# Designing a minibinder for a Bacteroidota N-acetyltransferase

The target is an N-acetyltransferase, or possibly one domain of it, from a Bacteroidota bacterium. Its site consists largely of loops, flanked by helices and strands. Every structure and binding outcome here is predicted, and none is measured.

Target sequence: MKRQTLNLSRLADQSNTFKLPKGWKIIQPKSSEEWELYYGLRYEILRKPWNQDKKTTKDEWENKSVHFLLLNEANEAVATGRLQLNTPTLGQIRSMAVHHDHQGKGIGSFMINTLEKEALQRGMKTLELDAREPALPFYLKNNYSVVADSYLLFGIIKHFKMKKDF

Starting binder, 68 residues: QEFTPEQEALFDELADLAEREGPRARDIIRRRLREMFNAKIFIPDKRLYKYLRERGMTELAAILFGYY

Structure prediction before any mutation:
Amino acid sequence: MKRQTLNLSRLADQSNTFKLPKGWKIIQPKSSEEWELYYGLRYEILRKPWNQDKKTTKDEWENKSVHFLLLNEANEAVATGRLQLNTPTLGQIRSMAVHHDHQGKGIGSFMINTLEKEALQRGMKTLELDAREPALPFYLKNNYSVVADSYLLFGIIKHFKMKKDF
Amino acid sequence: QEFTPEQEALFDELADLAEREGPRARDIIRRRLREMFNAKIFIPDKRLYKYLRERGMTELAAILFGYY
């Protein structure tokens, strides 16, 4: 069987455009309940499947970041994203998570657009990120480019450094 | 820690499907996995990621671990 690459999803009409359903909202967490939902989803998607302790969900850059949480009409967490404020002109996308039930529907691209809009409003010229190998096609589709070879996270997850200039 | 022969045969089938159809096979792939594992929500984990990577099932891995 000939291998088909993930590149089939790069065709314009195959990328799908996500429109925020009625009653859904994108917020920056403020209340303790909103923060619980935010970090809970980050843990469930990014740490728990890899047998990582819940304590590994946060790092020292949380207070130097802007955080976004997508909620559905029932105030359940759908997606998270973080814009880390590395310099006045360089931001870093971190902690991208989409709930398992909502993956593959364009929500990740919506979150990326939200973070990019925030970065541009702050005068940033470049966004960077470390992409897990399976997520490489997603970030390529969102116009990020590989700029460096990766490292292994948890001994098995190859990562690639990627950037997008504005 | 090992997957059953039935589970491994399913992964082979789904890997071929992922290579042929790409991301549009996502719903079928997730349904088949929910059925095989008798789960309402199939949550891919470290064991599955390692299995797919070791066998070069890159398109299936991208569908299960790489979409946002």

The binder initially rests against the target's Pro49, Trp50, Pro134 and Ile156, and along the loop carrying His100 and Gln103. Each mutant makes replacements in the working design, the best binder so far.

## Mutant 1

Q: What do R30Q, I41L and Y49F do?

A: They are predicted to impair binding severely, leaving no reliable pose. In the working design, helix 2's Arg30 hydrogen-bonds to target His100 and Gln103, loop residue Ile41 grazes His100, and helix 3's Tyr49 lies against target Trp50, Pro134, Ile156 and Ile157. Glutamine's shorter reach or the missing tyrosine hydroxyl could matter.

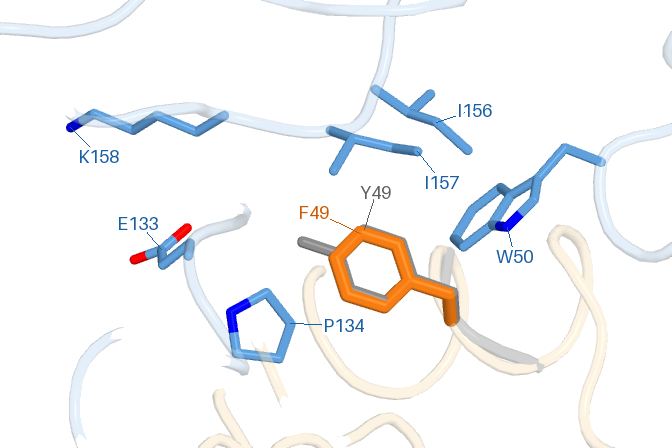
Y49F overlaid on the earlier pose near target Trp50, Pro134 and Ile156, with the old side chain gray, the new orange and target residues blue. Here and below, any dashes link polar atoms that lie close in one sampled model; a bond that most other predictions lack is treated as absent in the text.

## Mutant 2

Q: How do E19L, R20Y and E59T fare?

A: The modelled interface deteriorates sharply, and placement becomes uncertain. Binder Glu19 (helix 1) and Glu59 (helix 4) only brush the target's N-terminal segment, while Arg20 has no stable partner. Such faint contacts do not explain the loss.

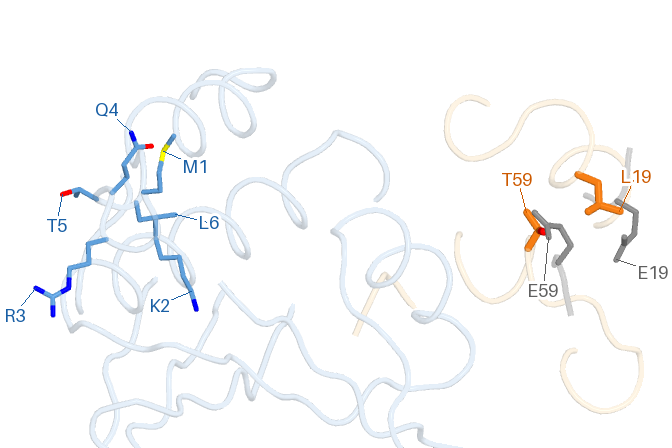
E19L and E59T beside target Arg3 and Gln4.

## Mutant 3

Q: What follows from R30F, K46M and E59D?

A: This mutant underperforms in silico. Phenylalanine cannot reproduce binder Arg30's hydrogen bonds, and Asp59 has no steady contact. In helix 3, Met46 keeps lysine's packing against target Trp50 and Ile156 but loses the backbone bond to target Pro49. Gains elsewhere, including binder Lys50 against target Ile156, apparently fail to compensate.

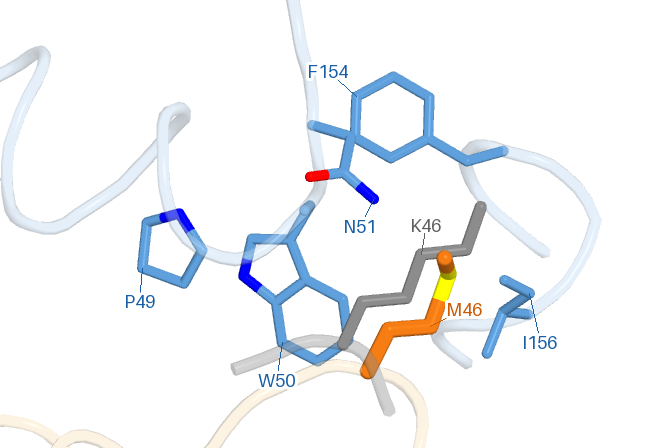
K46M near target Pro49, Trp50 and Ile156.

## Mutant 4

Q: What is the effect of E19P, G66P and Y68F?

A: Binding is predicted to be far weaker, with no dependable pose. The binder's terminal Tyr68 ordinarily nestles among target Met96, Val98, Phe138 and Tyr139 and hydrogen-bonds to Arg132. Phenylalanine lacks its hydroxyl, though the prolines might also distort helix 1 and the tail.

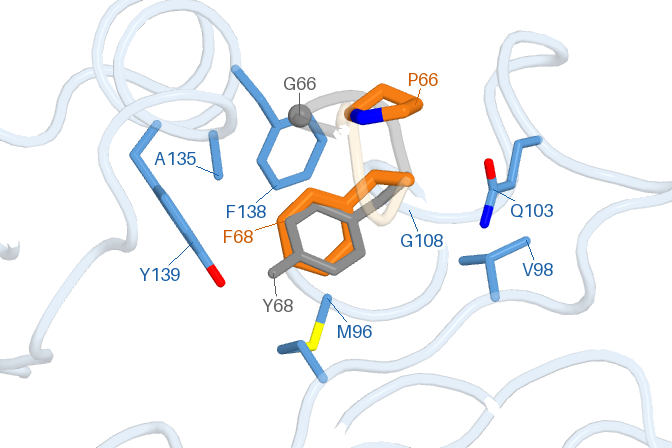
Y68F and G66P near target Met96, Val98 and Phe138.

## Mutant 5

Q: How do D16E, R26V and Y49F compare with the working design?

A: They come out far behind in the prediction, without a settled pose. Binder Asp16 has no regular partner, but valine may be too short to reach target Gly104 as helix 2's Arg26 does. Y49F recurs with different companions, suggesting, without proving, that the hydroxyl matters.

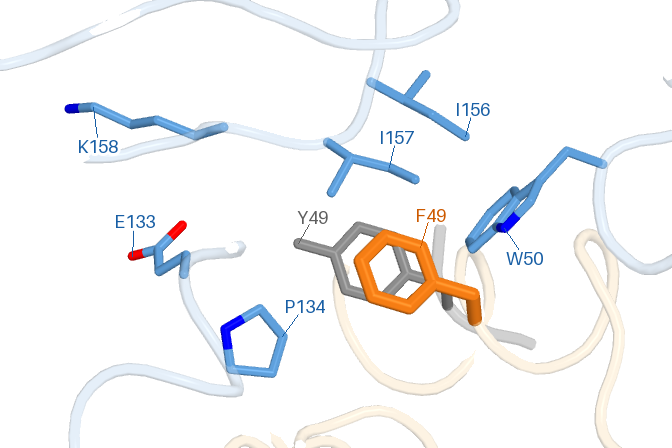
Y49F beside target Trp50, Glu133 and Ile157.

## Mutant 6

Q: What happens with E19T, Y49E and E59D?

A: Predicted binding is greatly impaired, and no convincing pose emerges. Binder positions 19 and 59 are peripheral here. The likelier cause is exchanging Tyr49's ring for a negative charge against the target's hydrophobic Trp50 and Ile156.

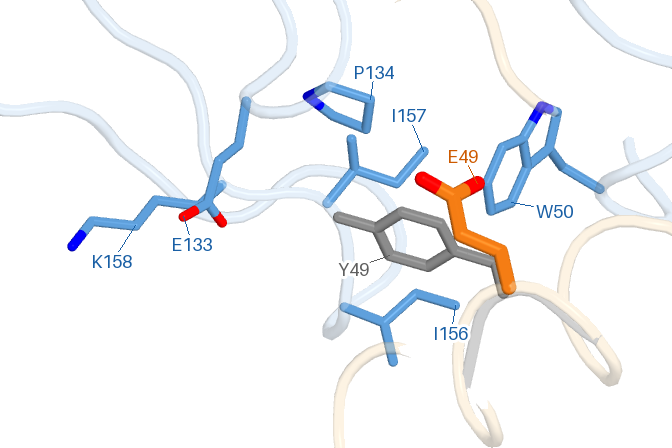
Y49E overlaid on the earlier pose near target Trp50, Pro134 and Ile156.

## Mutant 7

Q: Where do E19D, E21D and L64D lead?

A: The mutant underperforms badly in silico and cannot be placed confidently. Binder Glu21 has no steady contact, Glu19 skims the target's N-terminus, and Leu64 skims target Gln103. Aspartate is a poor helix former, so helices 1 and 4 may suffer.

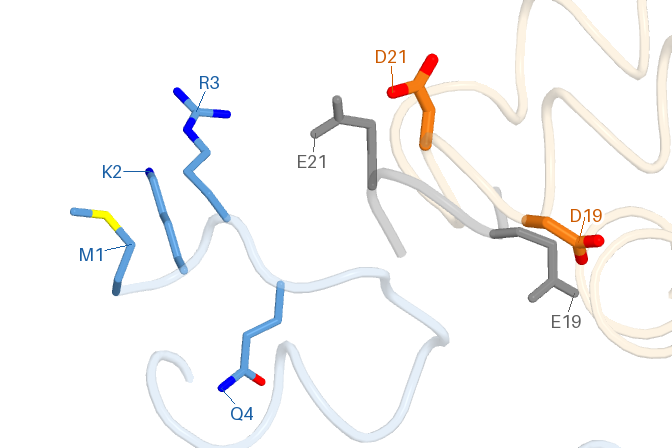
E19D and E21D with target Lys2, Arg3 and Gln4.

## Mutant 8

Q: What comes of E21M, G22V and Y67W?

A: The modelled interface deteriorates drastically, leaving the pose unresolved. Binder Glu21 and Gly22 make no lasting contacts, and Tyr67 only grazes target Gln103 and Gly104. Valine might strain the turn after helix 1, or tryptophan crowd the tail.

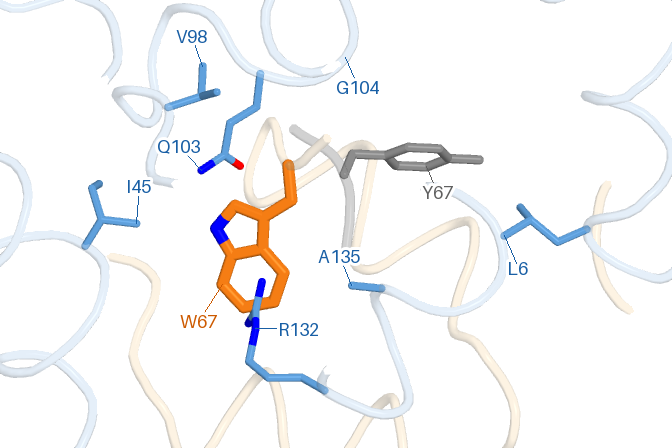
Y67W overlaid on the earlier pose near target Val98, Gln103 and Gly104.

## Mutant 9

Q: How does the binder respond to D16F, R30T and I43T?

A: It is predicted to bind more weakly. Binder Phe16 finds no partner, and loop residue Thr43 still meets target His100. Thr30 loses arginine's hydrogen bonds, the probable cost, despite a new salt bridge between binder Arg34 and target Asp101.

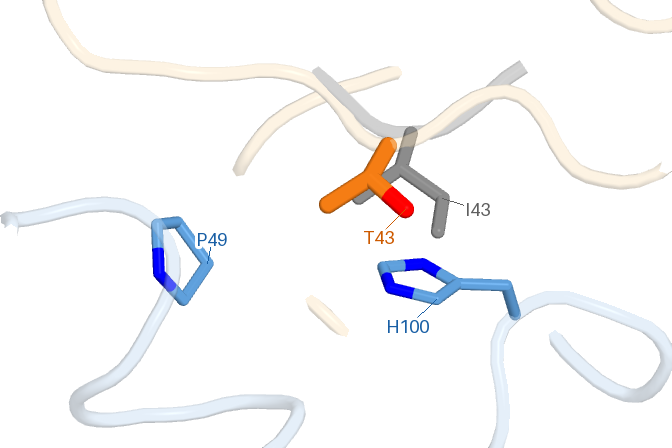
I43T beside target Pro49 and His100.

## Mutant 10

Q: What do D16N, E59D and Y67R bring?

A: They fall far behind in the prediction, with no trustworthy pose. The original binder residues touch the target lightly at most, so contacts leave this result unexplained.

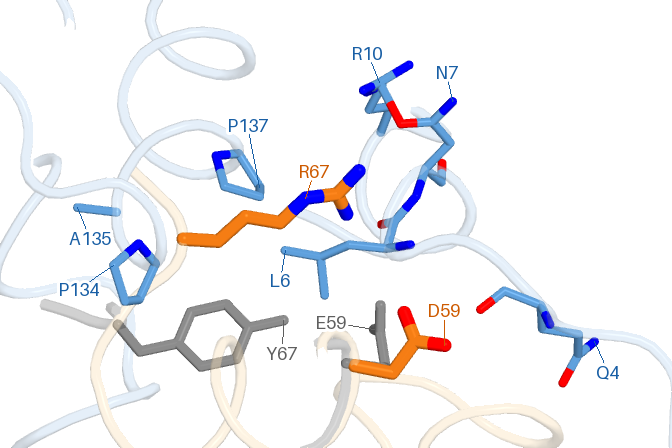
Y67R and E59D overlaid on the earlier pose near target Gln4, Leu6 and Arg10.

## Mutant 11

Q: What results from E19L, P44E and E59D?

A: Much weaker binding is predicted, and the pose is uncertain. All the original residues are marginal contacts. Binder Pro44, beside target Pro49 and His100, may stiffen the loop before helix 3 in a way glutamate cannot.

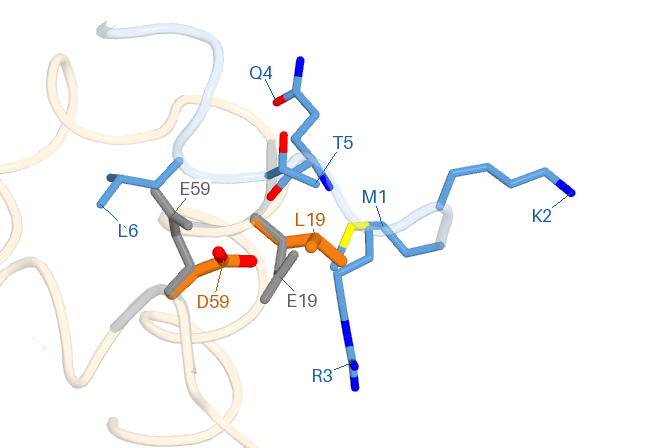
E19L and E59D overlaid on the earlier pose near target Arg3 and Gln4.

## Mutant 12

Q: What is the effect of P23D, E59N and Y67H?

A: They are predicted to improve binding, and this mutant becomes the working design. At the start of helix 2, where proline had no steady contact, Asp23 forms a backbone bond with target Arg10 and rests on Leu11. Unlike proline, it has a backbone NH to offer.

Where glutamate merely brushed target Gln4, binder Asn59 hydrogen-bonds to it and to the Thr5 and Asn7 backbone, and lies against Leu6. An amide both donates and accepts hydrogen bonds, which suits exposed backbone. Binder Glu19 also engages target Gln4 and Asn7, while His67 only grazes target Gln103. The gain probably comes from gripping the N-terminal segment, though no replacement is isolated.

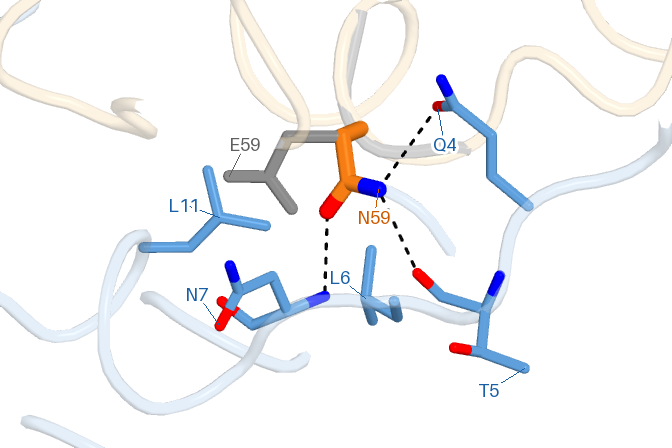
E59N with target Gln4, Thr5, Leu6 and Asn7.

## Mutant 13

Q: How do E21D, I43R and N59H fare?

A: The modelled interface deteriorates severely, with no reliable pose. Histidine may not fit binder Asn59's hydrogen-bond network, and arginine puts length and charge where Ile43 meets target His100. Binder Glu21 only skims target Arg10.

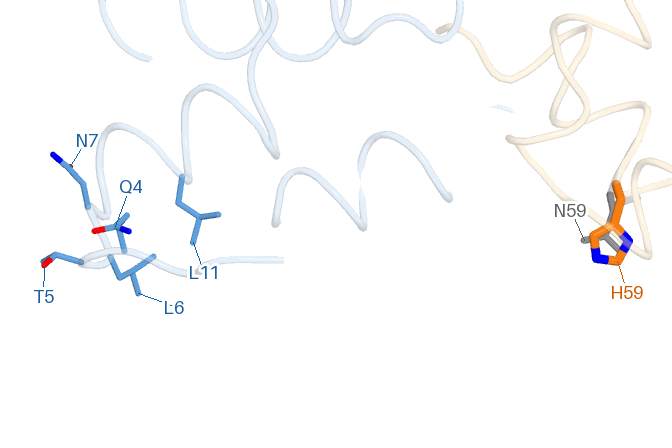
N59H beside target Gln4, Thr5 and Asn7.

## Mutant 14

Q: What happens with D23P, I43P and K46Q?

A: This mutant greatly underperforms in silico, lacking a credible pose. Restoring proline presumably forfeits binder Asp23's bond to target Arg10, but the starting design docks with that proline. Pro43 may therefore add trouble by reshaping its loop, or Gln46 by losing lysine's packing on target Trp50 and Ile156.

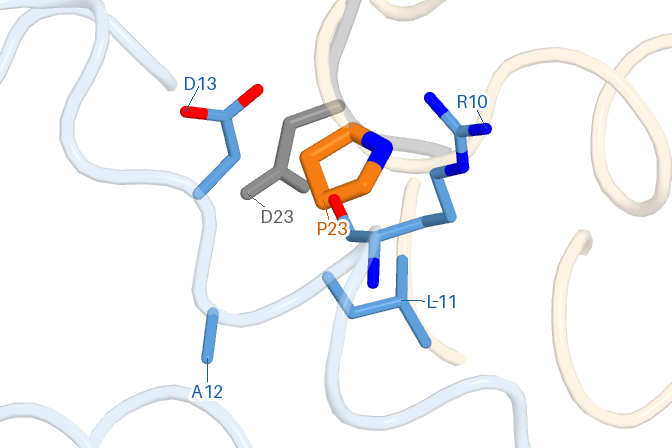
D23P overlaid on the earlier pose near target Arg10 and Leu11.

## Mutant 15

Q: What follows from R20K, R26F and A62V?

A: The mutant is predicted to bind much more tightly and becomes the working design. In helix 4, alanine touches only target Leu11, whereas valine also reaches Pro134 and Pro137, plausibly filling a small hydrophobic gap. Binder Phe26 covers target Gln103 as well as Gly104, its flat ring suiting that loop's surface. Binder Lys20 bonds through its backbone to target Arg10, which Arg20 only brushed.

Binder Asp23 also gains target Gln14, and His67 settles against target Gln103, although Tyr68 loses its packing on target Phe138 and Tyr139. The replacements share the credit.

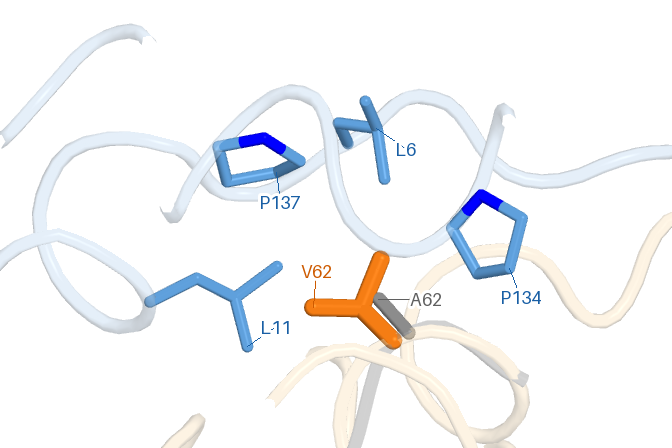
A62V among target Leu11, Pro134 and Pro137.

## Mutant 16

Q: Where do P44I, N59I and V62Y lead?

A: They come out far behind in the prediction, with placement unclear. Isoleucine's side chain cannot make binder Asn59's hydrogen bonds, and tyrosine may overfill Val62's niche. Losing the lightly contacting Pro44 could also loosen the binder's loop.

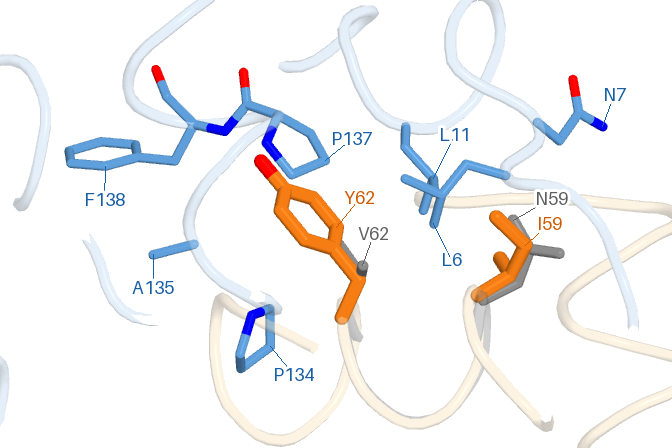
N59I and V62Y overlaid on the earlier pose near target Leu6, Leu11 and Pro134.

## Mutant 17

Q: What do Y49D, V62F and L64D do?

A: They are predicted to impair binding heavily, and no firm pose remains. Aspartate removes binder Tyr49's ring from the target's hydrophobic patch, and phenylalanine is probably too large for Val62's place. Leu64 scarcely meets target Gln103, but its replacement may destabilize helix 4.

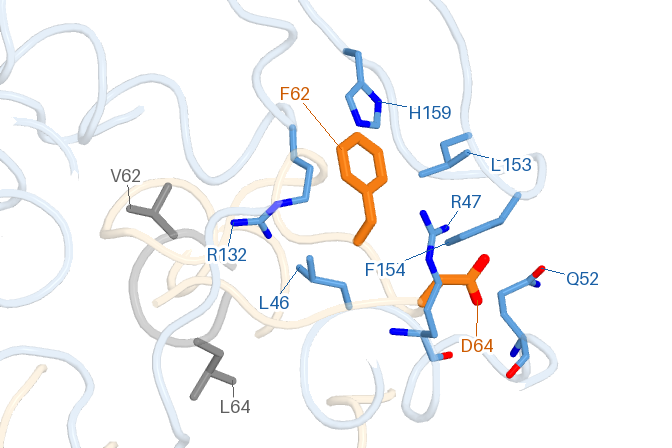
V62F and L64D overlaid on the earlier pose, with target Leu46, Arg132 and Phe154.

## What this target wants

The best design is mutant 15, which carries R20K, P23D, R26F, E59N, A62V and Y67H. It comes out far ahead of the start in the prediction, with a confidently modelled interface.

Final binder: QEFTPEQEALFDELADLAEKEGDRAFDIIRRRLREMFNAKIFIPDKRLYKYLRERGMTNLAVILFGHY

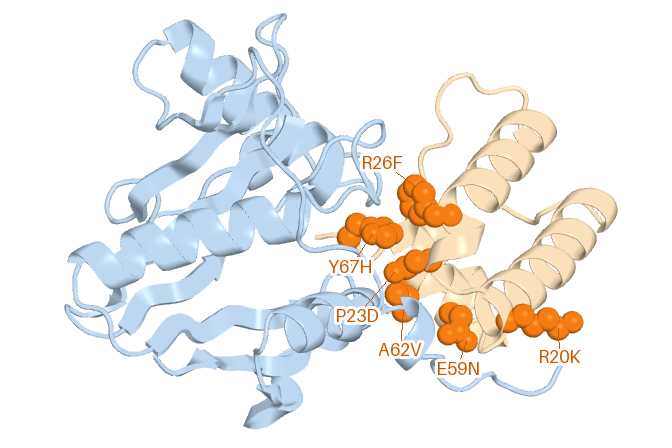
The final complex, with the target pale blue, the binder pale orange and side chains that differ from the start as orange spheres.

The predictions favor keeping binder Tyr49, Phe65 and Lys46 against the target patch formed by Trp50, Pro134 and Ile156. They also favor binder Arg30 for hydrogen bonds to target His100 and Gln103, and binder Tyr68 beside target Met96 and Arg132.

Along the target's N-terminal segment, they favor polar binder residues: Asn59 and Glu19 at target Gln4 and Asn7, and Lys20 and Asp23 at target Arg10. Binder position 62 appears to need a modest hydrophobe such as valine, and position 26 suits an aromatic ring over target Gln103 and Gly104.

In the binder, the predictions discourage acids at 49 or 64, large rings at 62, and replacing Arg30 or Asn59. Because replacements always come in groups, each of these preferences remains an inference.